Designing a minibinder against RaiA

A phenylalanine, set in a loop between a lysine and an aspartate, is the landmark of this site on RaiA, a ribosome-associated translation inhibitor from Rikenellaceae. The loop links the target's first strand to a helix, and a 67-residue minibinder lays its third strand alongside the target's first. Every structure and binding effect described here is computed, and none is measured.

Target sequence: MNVQIQSVKFDAGQQLLDFIQKKMDRLDRFVDERAGDVEVVLRLDPDSEKGNKVVVVSLHVPGSDIRVEERAFTFEEAIDNSMDVIKRQLEKAKAKFEK

Starting binder: MKITFRKEKTENGYIYLLEIIYEDENGNINDEDSDYRTYYMPFPEDTPEAEAEVRRKFEKIIEKAKQ

Each candidate is made from and compared with the parent sequence, the best design so far. Substitutions are always in the binder.

What does Y40H do? Binder Y40, on the third strand, pairs its backbone with target I5, packs against target I5, A12 and L17, and hydrogen-bonds to target S7 and the A12 backbone.

Result: The candidate is predicted to bind worse and is dropped. It has no reliable pose to inspect, but the smaller, more polar histidine probably cannot both cover the hydrophobic patch and reach the tyrosine's polar partners.

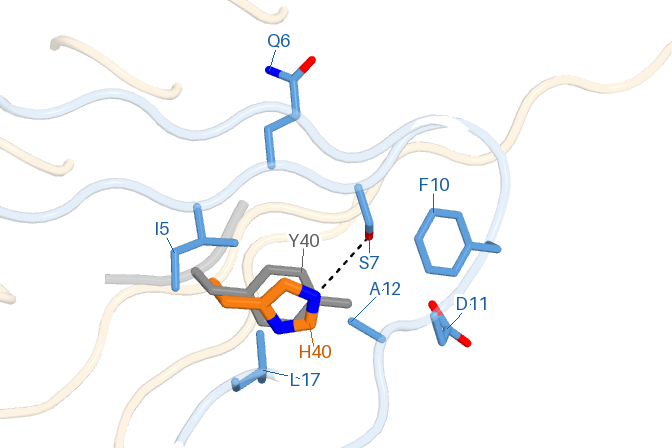
Y40H near target I5, S7, A12 and L17, with the old side chain gray, the new one orange and target residues blue. Dashes in these pictures mark polar contacts in a single prediction; the text counts only contacts that most of the models share.

How does E11Y fare? Binder E11 sits in a loop near target D18, which shares its negative charge.

Result: The score is essentially unchanged, so the parent sequence stays. The tyrosine lies against target D18, Q21 and K22 and hydrogen-bonds to target D25. These contacts do not explain why relieving a repulsion brings no benefit.

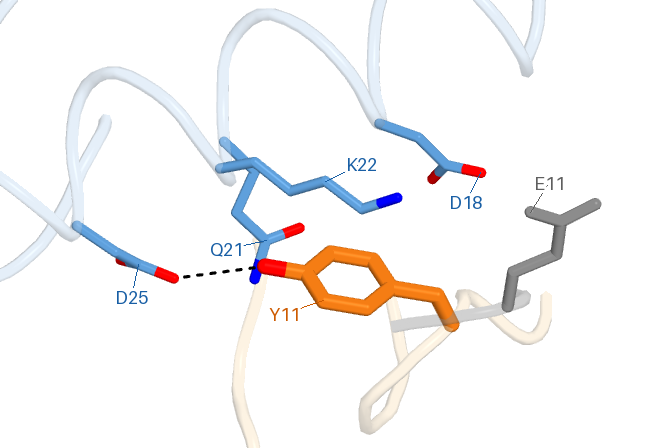
E11Y with target D18, Q21, K22 and D25.

What about Y40W? This puts a larger ring where the binder's tyrosine packs on target I5, A12 and L17 and bonds to target S7 and A12.

Result: The calculation disfavors it, and it is set aside without a dependable pose. Tryptophan lacks the hydroxyl and may be the wrong shape, which suggests that aromatic bulk is not enough here.

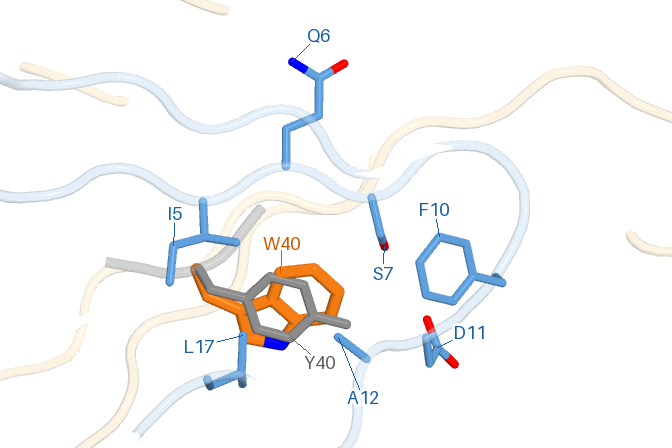
Y40W with target I5, S7, A12 and L17.

What happens when N12H, Y36W and Y40L come together? Binder N12, in a loop, grazes target D18 and K22. Binder Y36, on the third strand, pairs with the target K9 backbone, packs on target K9 and F10, and hydrogen-bonds to the F10 backbone. Binder Y40 covers the target's I5 patch.

Result: This is a predicted loss, with no trustworthy pose, and nothing is kept. Removing both tyrosine hydroxyls is a plausible cause, though the substitutions cannot be judged separately.

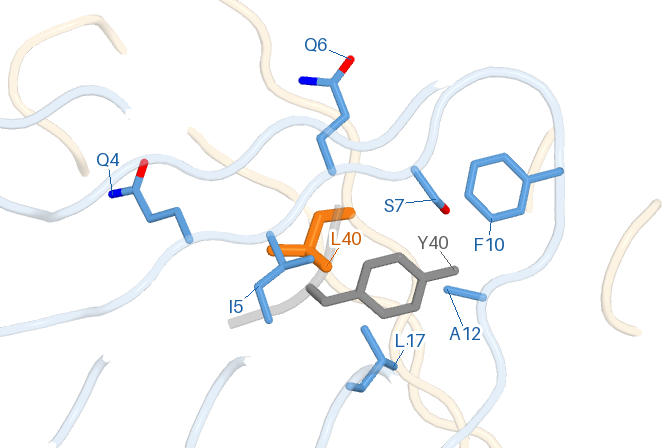
Y40L with target I5, S7, A12 and L17.

Does T38N change anything? Binder T38, between those tyrosines, pairs with the target S7 backbone and hydrogen-bonds to target D11.

Result: The modelled interaction gets stronger, and T38N enters the parent sequence. Asparagine keeps the same contacts, so they do not explain the gain. Its longer side chain may meet the aspartate at a better angle.

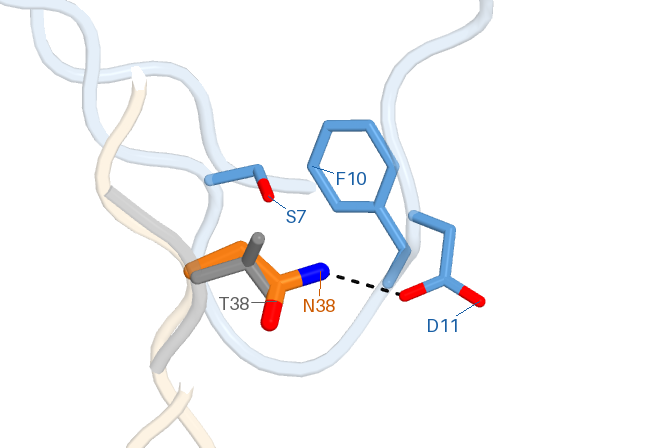
T38N with target S7, F10 and D11.

What follows from R37P? Binder R37, on the third strand, hydrogen-bonds to target Q6 and packs on target V8.

Result: A large predicted loss rules it out, and the pose becomes uncertain. Proline has no backbone amide hydrogen and fits poorly within a sheet, so it probably distorts the pairing strand.

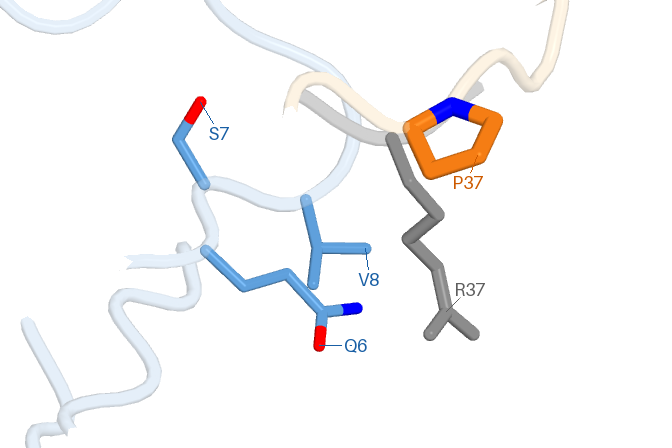
R37P with target Q6, S7 and V8.

How do S34Y, Y40L and P42A perform together? Binder S34, in a loop, brushes target K9. On the binder's third strand, Y40 covers target I5, A12 and L17, while P42 rests on target Q21.

Result: The candidate is far inferior by the score and is discarded, with no credible placement on the target. Losing Y40 again is a reasonable suspect, but the other substitutions may contribute.

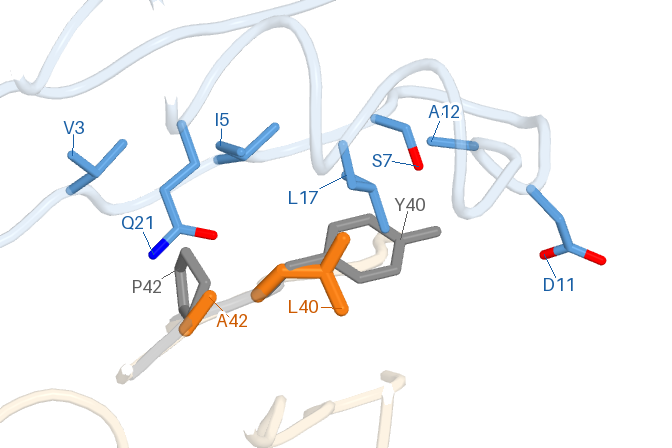
Y40L and P42A, laid onto the earlier design's pose, with target I5, A12, L17 and Q21.

What is the effect of I15K, R37N and N38D? Binder I15, on the second strand, packs on target L17. Binder R37 contacts target Q6 and V8, and binder N38 bonds to target S7 and D11.

Result: The candidate is predicted to bind much worse, so the parent sequence stands. No firm pose emerges. An aspartate facing target D11 and a lysine facing a leucine both look like mismatches, though neither is tested alone.

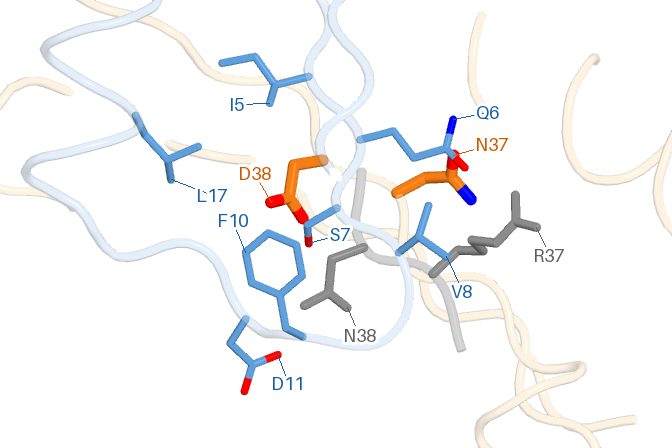
N38D and R37N, laid onto the earlier design's pose, with target Q6, S7, V8 and D11.

Where do T10D, E32R and Y40F lead? In the binder's loops, T10 packs on target Q14 and E32 has no lasting target contact. Binder Y40 hydrogen-bonds to target S7 and the A12 backbone.

Result: The calculation strongly disfavors the set, leaving its pose unresolved, and it is dropped. Phenylalanine keeps the ring without the hydroxyl, so the loss fits a role for that group, but the accompanying charge changes prevent a clean conclusion.

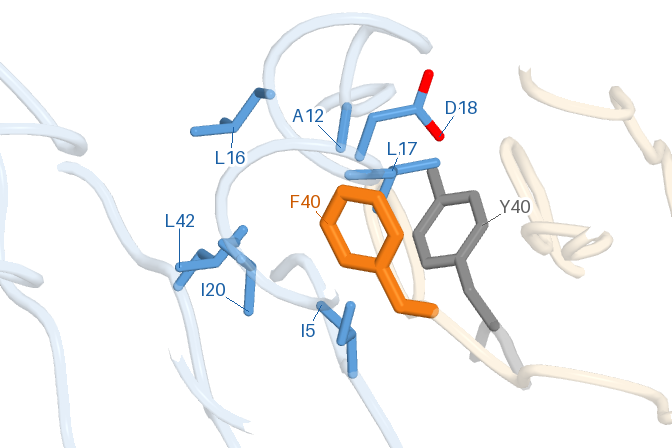
Y40F, laid onto the earlier design's pose, with target I5, A12, L17 and I20.

What do N12A, I15T and N38V do? In the parent sequence, binder N12 now hydrogen-bonds to target D18. Binder I15 packs on target L17, and binder N38 bonds to target S7 and D11.

Result: The modelled interaction gets weaker, and none is retained. The pose is unreliable, but alanine and valine side chains cannot hydrogen-bond to aspartates, and threonine offers less hydrophobic surface. Any of these could matter.

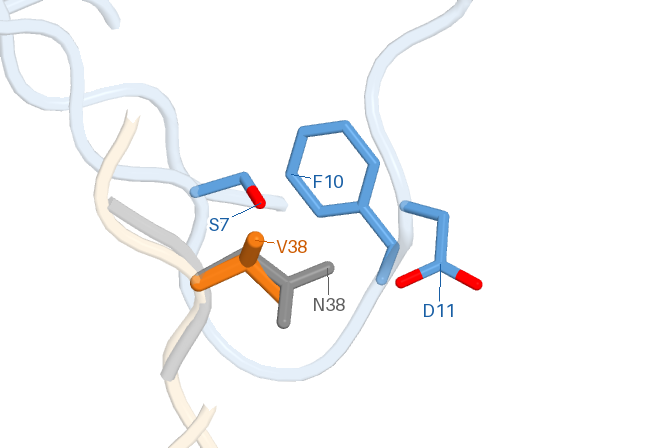
N38V with target S7, F10 and D11.

How does K57Y fare? Binder K57, on the helix, forms a salt bridge with target D37.

Result: The candidate is predicted to bind far worse and is abandoned, with no convincing pose. Tyrosine cannot form the salt bridge, which may contribute, although its size and shape differ as well.

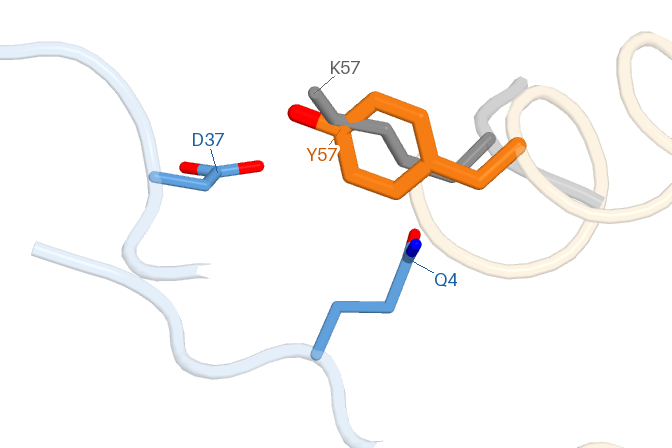
K57Y, laid onto the earlier design's pose, with target Q4 and D37.

What comes of S34P? Binder S34 lies in the loop leading into the third strand and only skims target K9.

Result: A large predicted gain makes this the new parent sequence. The proline itself still hardly touches the target, but neighboring binder D33 gains a salt bridge with target K9, while binder R37 loses its hydrogen bond to target Q6. Proline probably stiffens the loop in a shape that presents D33 to the lysine.

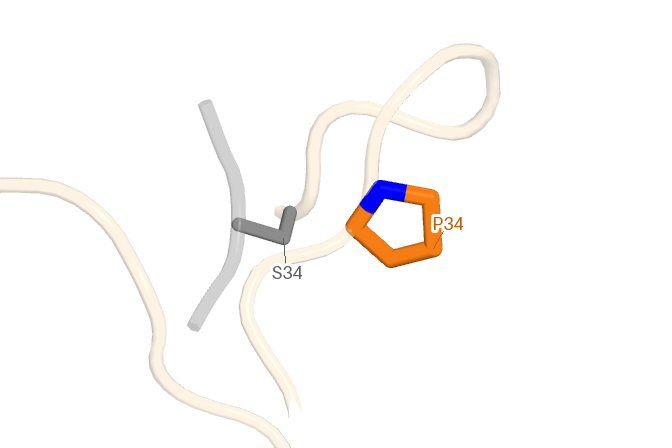
S34P, with no target residue close enough to be drawn.

What happens with D33Q, N38F and E53R? Binder D33 makes the salt bridge to target K9, and binder N38 bonds to target S7 and D11. Binder E53, on the helix, hydrogen-bonds to target N2 and lies near the like-charged target D37.

Result: By the score it is far inferior, and it is not kept. No dependable pose remains. Giving up the salt bridge and the polar partner for target D11 may outweigh any relief of repulsion near target D37.

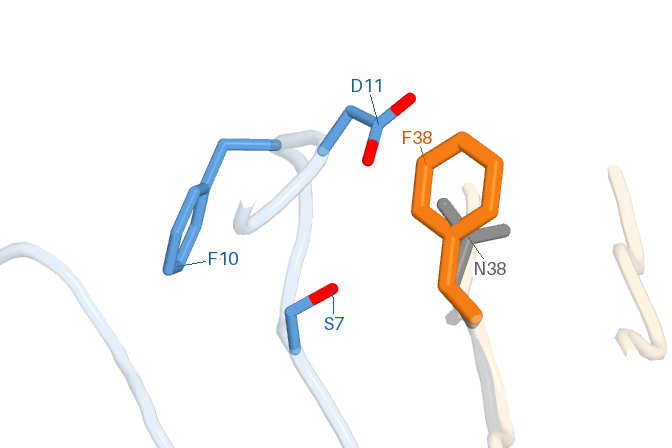
N38F with target S7, F10 and D11.

What does R37L do? Binder R37 now simply packs against target V8.

Result: This is a predicted loss, and arginine stays. Leucine also packs on target V8, while the hydrogen bond from binder E53 to target N2 disappears. The local contacts do not explain the loss, but arginine's reach or positive charge may help in a binder rich in acidic residues.

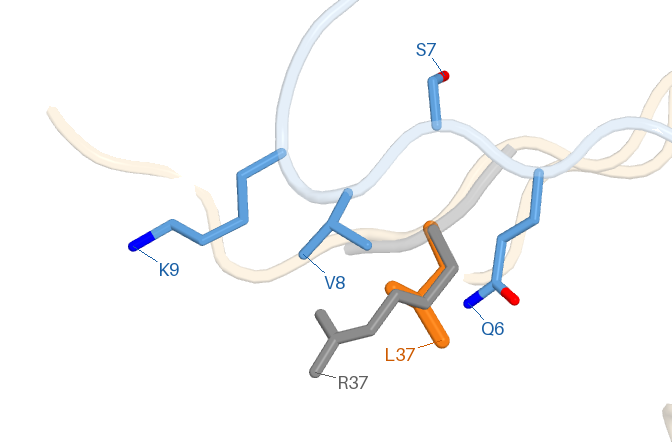
R37L with target Q6, S7, V8 and K9.

How do Y36I, Y39F and K57R fare as a group? Binder Y36 packs on target K9 and F10 and hydrogen-bonds to the target's K9 and F10 backbone and to D11. Binder Y39, on the same strand, packs on target Q6, and binder K57 bridges to target D37.

Result: The modelled interaction gets much weaker, and the group is rejected. Binder I36 keeps only the backbone pairing, whereas F39 and R57 preserve the contacts at their positions. Binder N38 gains a bond to the target F10 backbone, and binder E53 loses its contacts with target N2 and D37. The missing ring at 36 is a visible suspect, but its effect is not isolated.

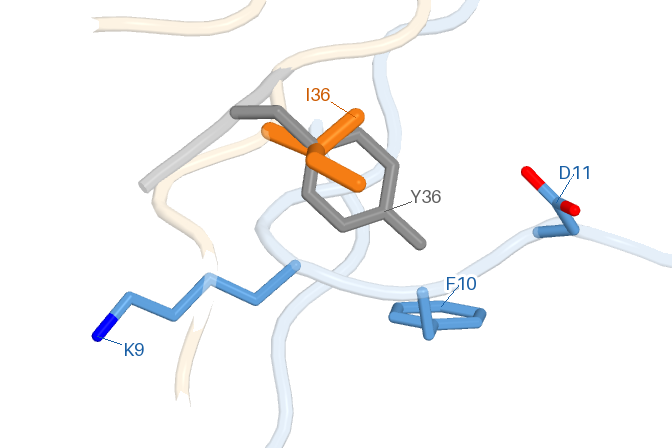
Y36I with target K9, F10 and D11.

What does K57R do alone? It keeps the positive charge with which binder K57 pairs with target D37.

Result: The calculation strongly disfavors it, the pose is in doubt, and lysine stays. Charge alone appears insufficient. The longer, broader arginine may fit poorly in this parent sequence.

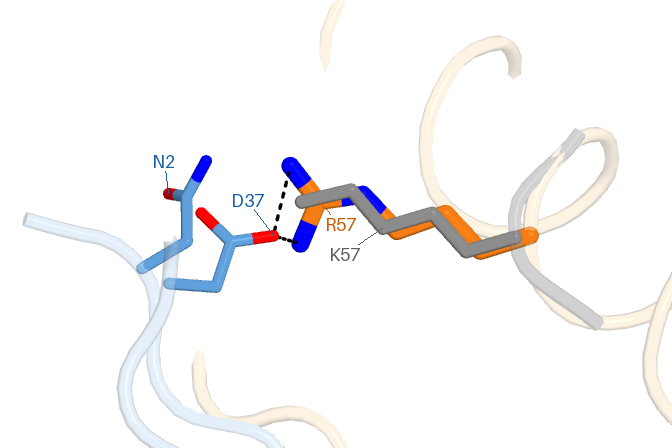
K57R with target N2 and D37.

And R37A? This trims the binder side chain that packs on target V8 to a methyl group.

Result: The candidate is inferior by the score and is left behind. Alanine loses that packing and only brushes target Q6 and S7. Since leucine keeps the packing and also falls short, arginine probably supplies more than contact with the valine.

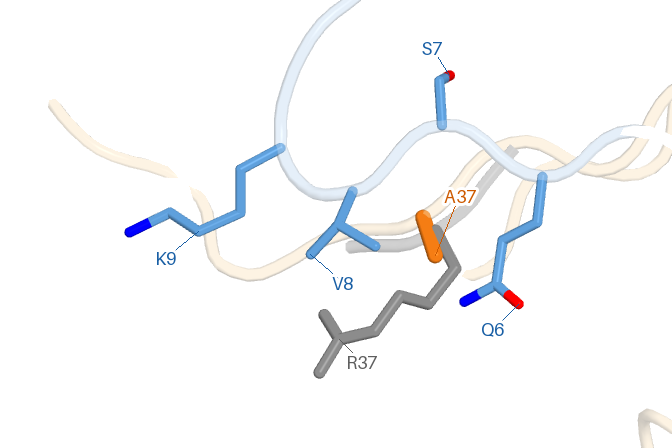
R37A with target Q6, S7, V8 and K9.

What follows from L17T, P42L and K57R together? Binder L17, on the second strand, has no persistent target contact. Binder P42 rests on target Q21, and binder K57 bridges to target D37.

Result: The candidate is predicted to bind better, and all three substitutions join the parent sequence. Binder T17 still makes no steady contact, but binder L42 packs on target L17, D18 and Q21. Binder R57 now packs on and hydrogen-bonds to target Q4 and forms a salt bridge with target E39. Binder I15 adds packing on target Q14, and binder E53 on target N2. Leucine's wider coverage of the helix may help, though no single substitution can take the credit. Because K57R alone was a predicted loss, its effect seems to depend on its companions.

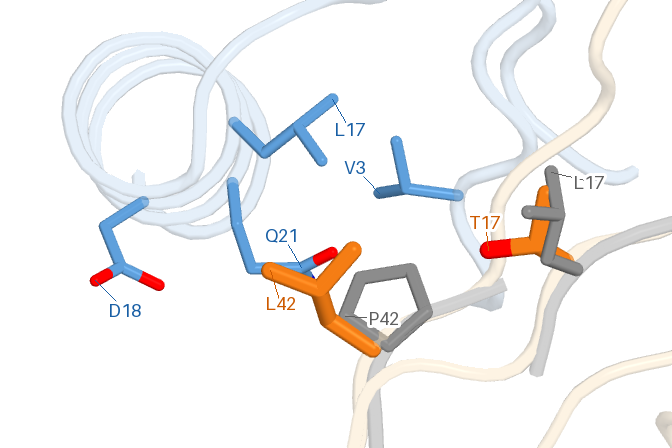
P42L and L17T with target V3, L17, D18 and Q21.

What is the effect of N12T, Y36D and N38M? Binder N12 hydrogen-bonds to target D18, binder Y36 engages target K9, F10 and D11, and binder N38 bonds to target S7 and D11.

Result: The predicted loss is large, and the parent sequence is unchanged. Binder T12 keeps the bond to target D18 and adds packing. Binder D36 retains only its backbone pairing, and binder M38 stays paired with target S7 but merely packs on target D11. The salt bridge from binder D33 to target K9 goes, as does binder E53's packing on target N2. A looser hold on the target's loop probably explains the outcome.

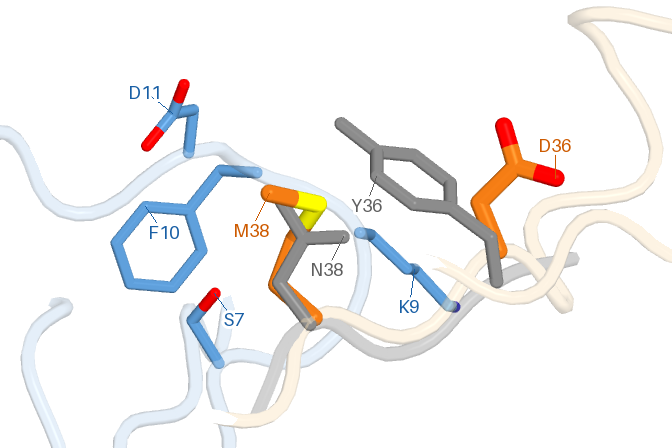
Y36D and N38M with target S7, K9, F10 and D11.

The best design overall carries L17T, S34P, T38N, P42L and K57R. It is predicted to bind far better than the starting binder, with a confidently modelled interface.

Final binder: MKITFRKEKTENGYIYTLEIIYEDENGNINDEDPDYRNYYMLFPEDTPEAEAEVRRRFEKIIEKAKQ

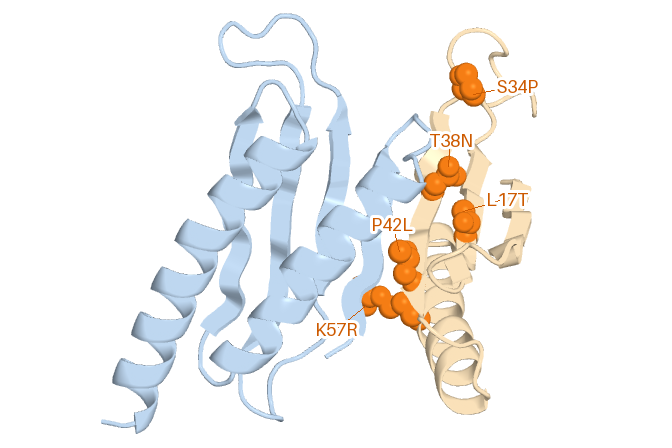
The whole final complex, with the target pale blue, the binder pale orange and side chains that differ from the start as orange spheres.

The predictions favor a binder strand that pairs with target I5, S7 and K9 through positions 40, 38 and 36. They favor tyrosine at 40, combining hydrophobic packing with hydrogen bonds, and a small, neutral hydrogen-bond donor at 38 for target D11. Tyrosine at 36 appears to suit target K9 and F10, although it was replaced only in combinations. Arginine is preferred at binder position 37, and proline at 34 goes with a salt bridge from binder D33 to target K9.

Around that strand, the favored design covers target L17 with binder I15 and L42, offers binder N12 to target D18, and meets target D37 and E39 with binder R56 and R57. Arginine at 57 is favored only alongside L17T and P42L. The calculations argue against proline at 37, against replacing either Y36 or Y40, and against combinations that put an acidic or hydrophobic side chain at 38, facing target D11.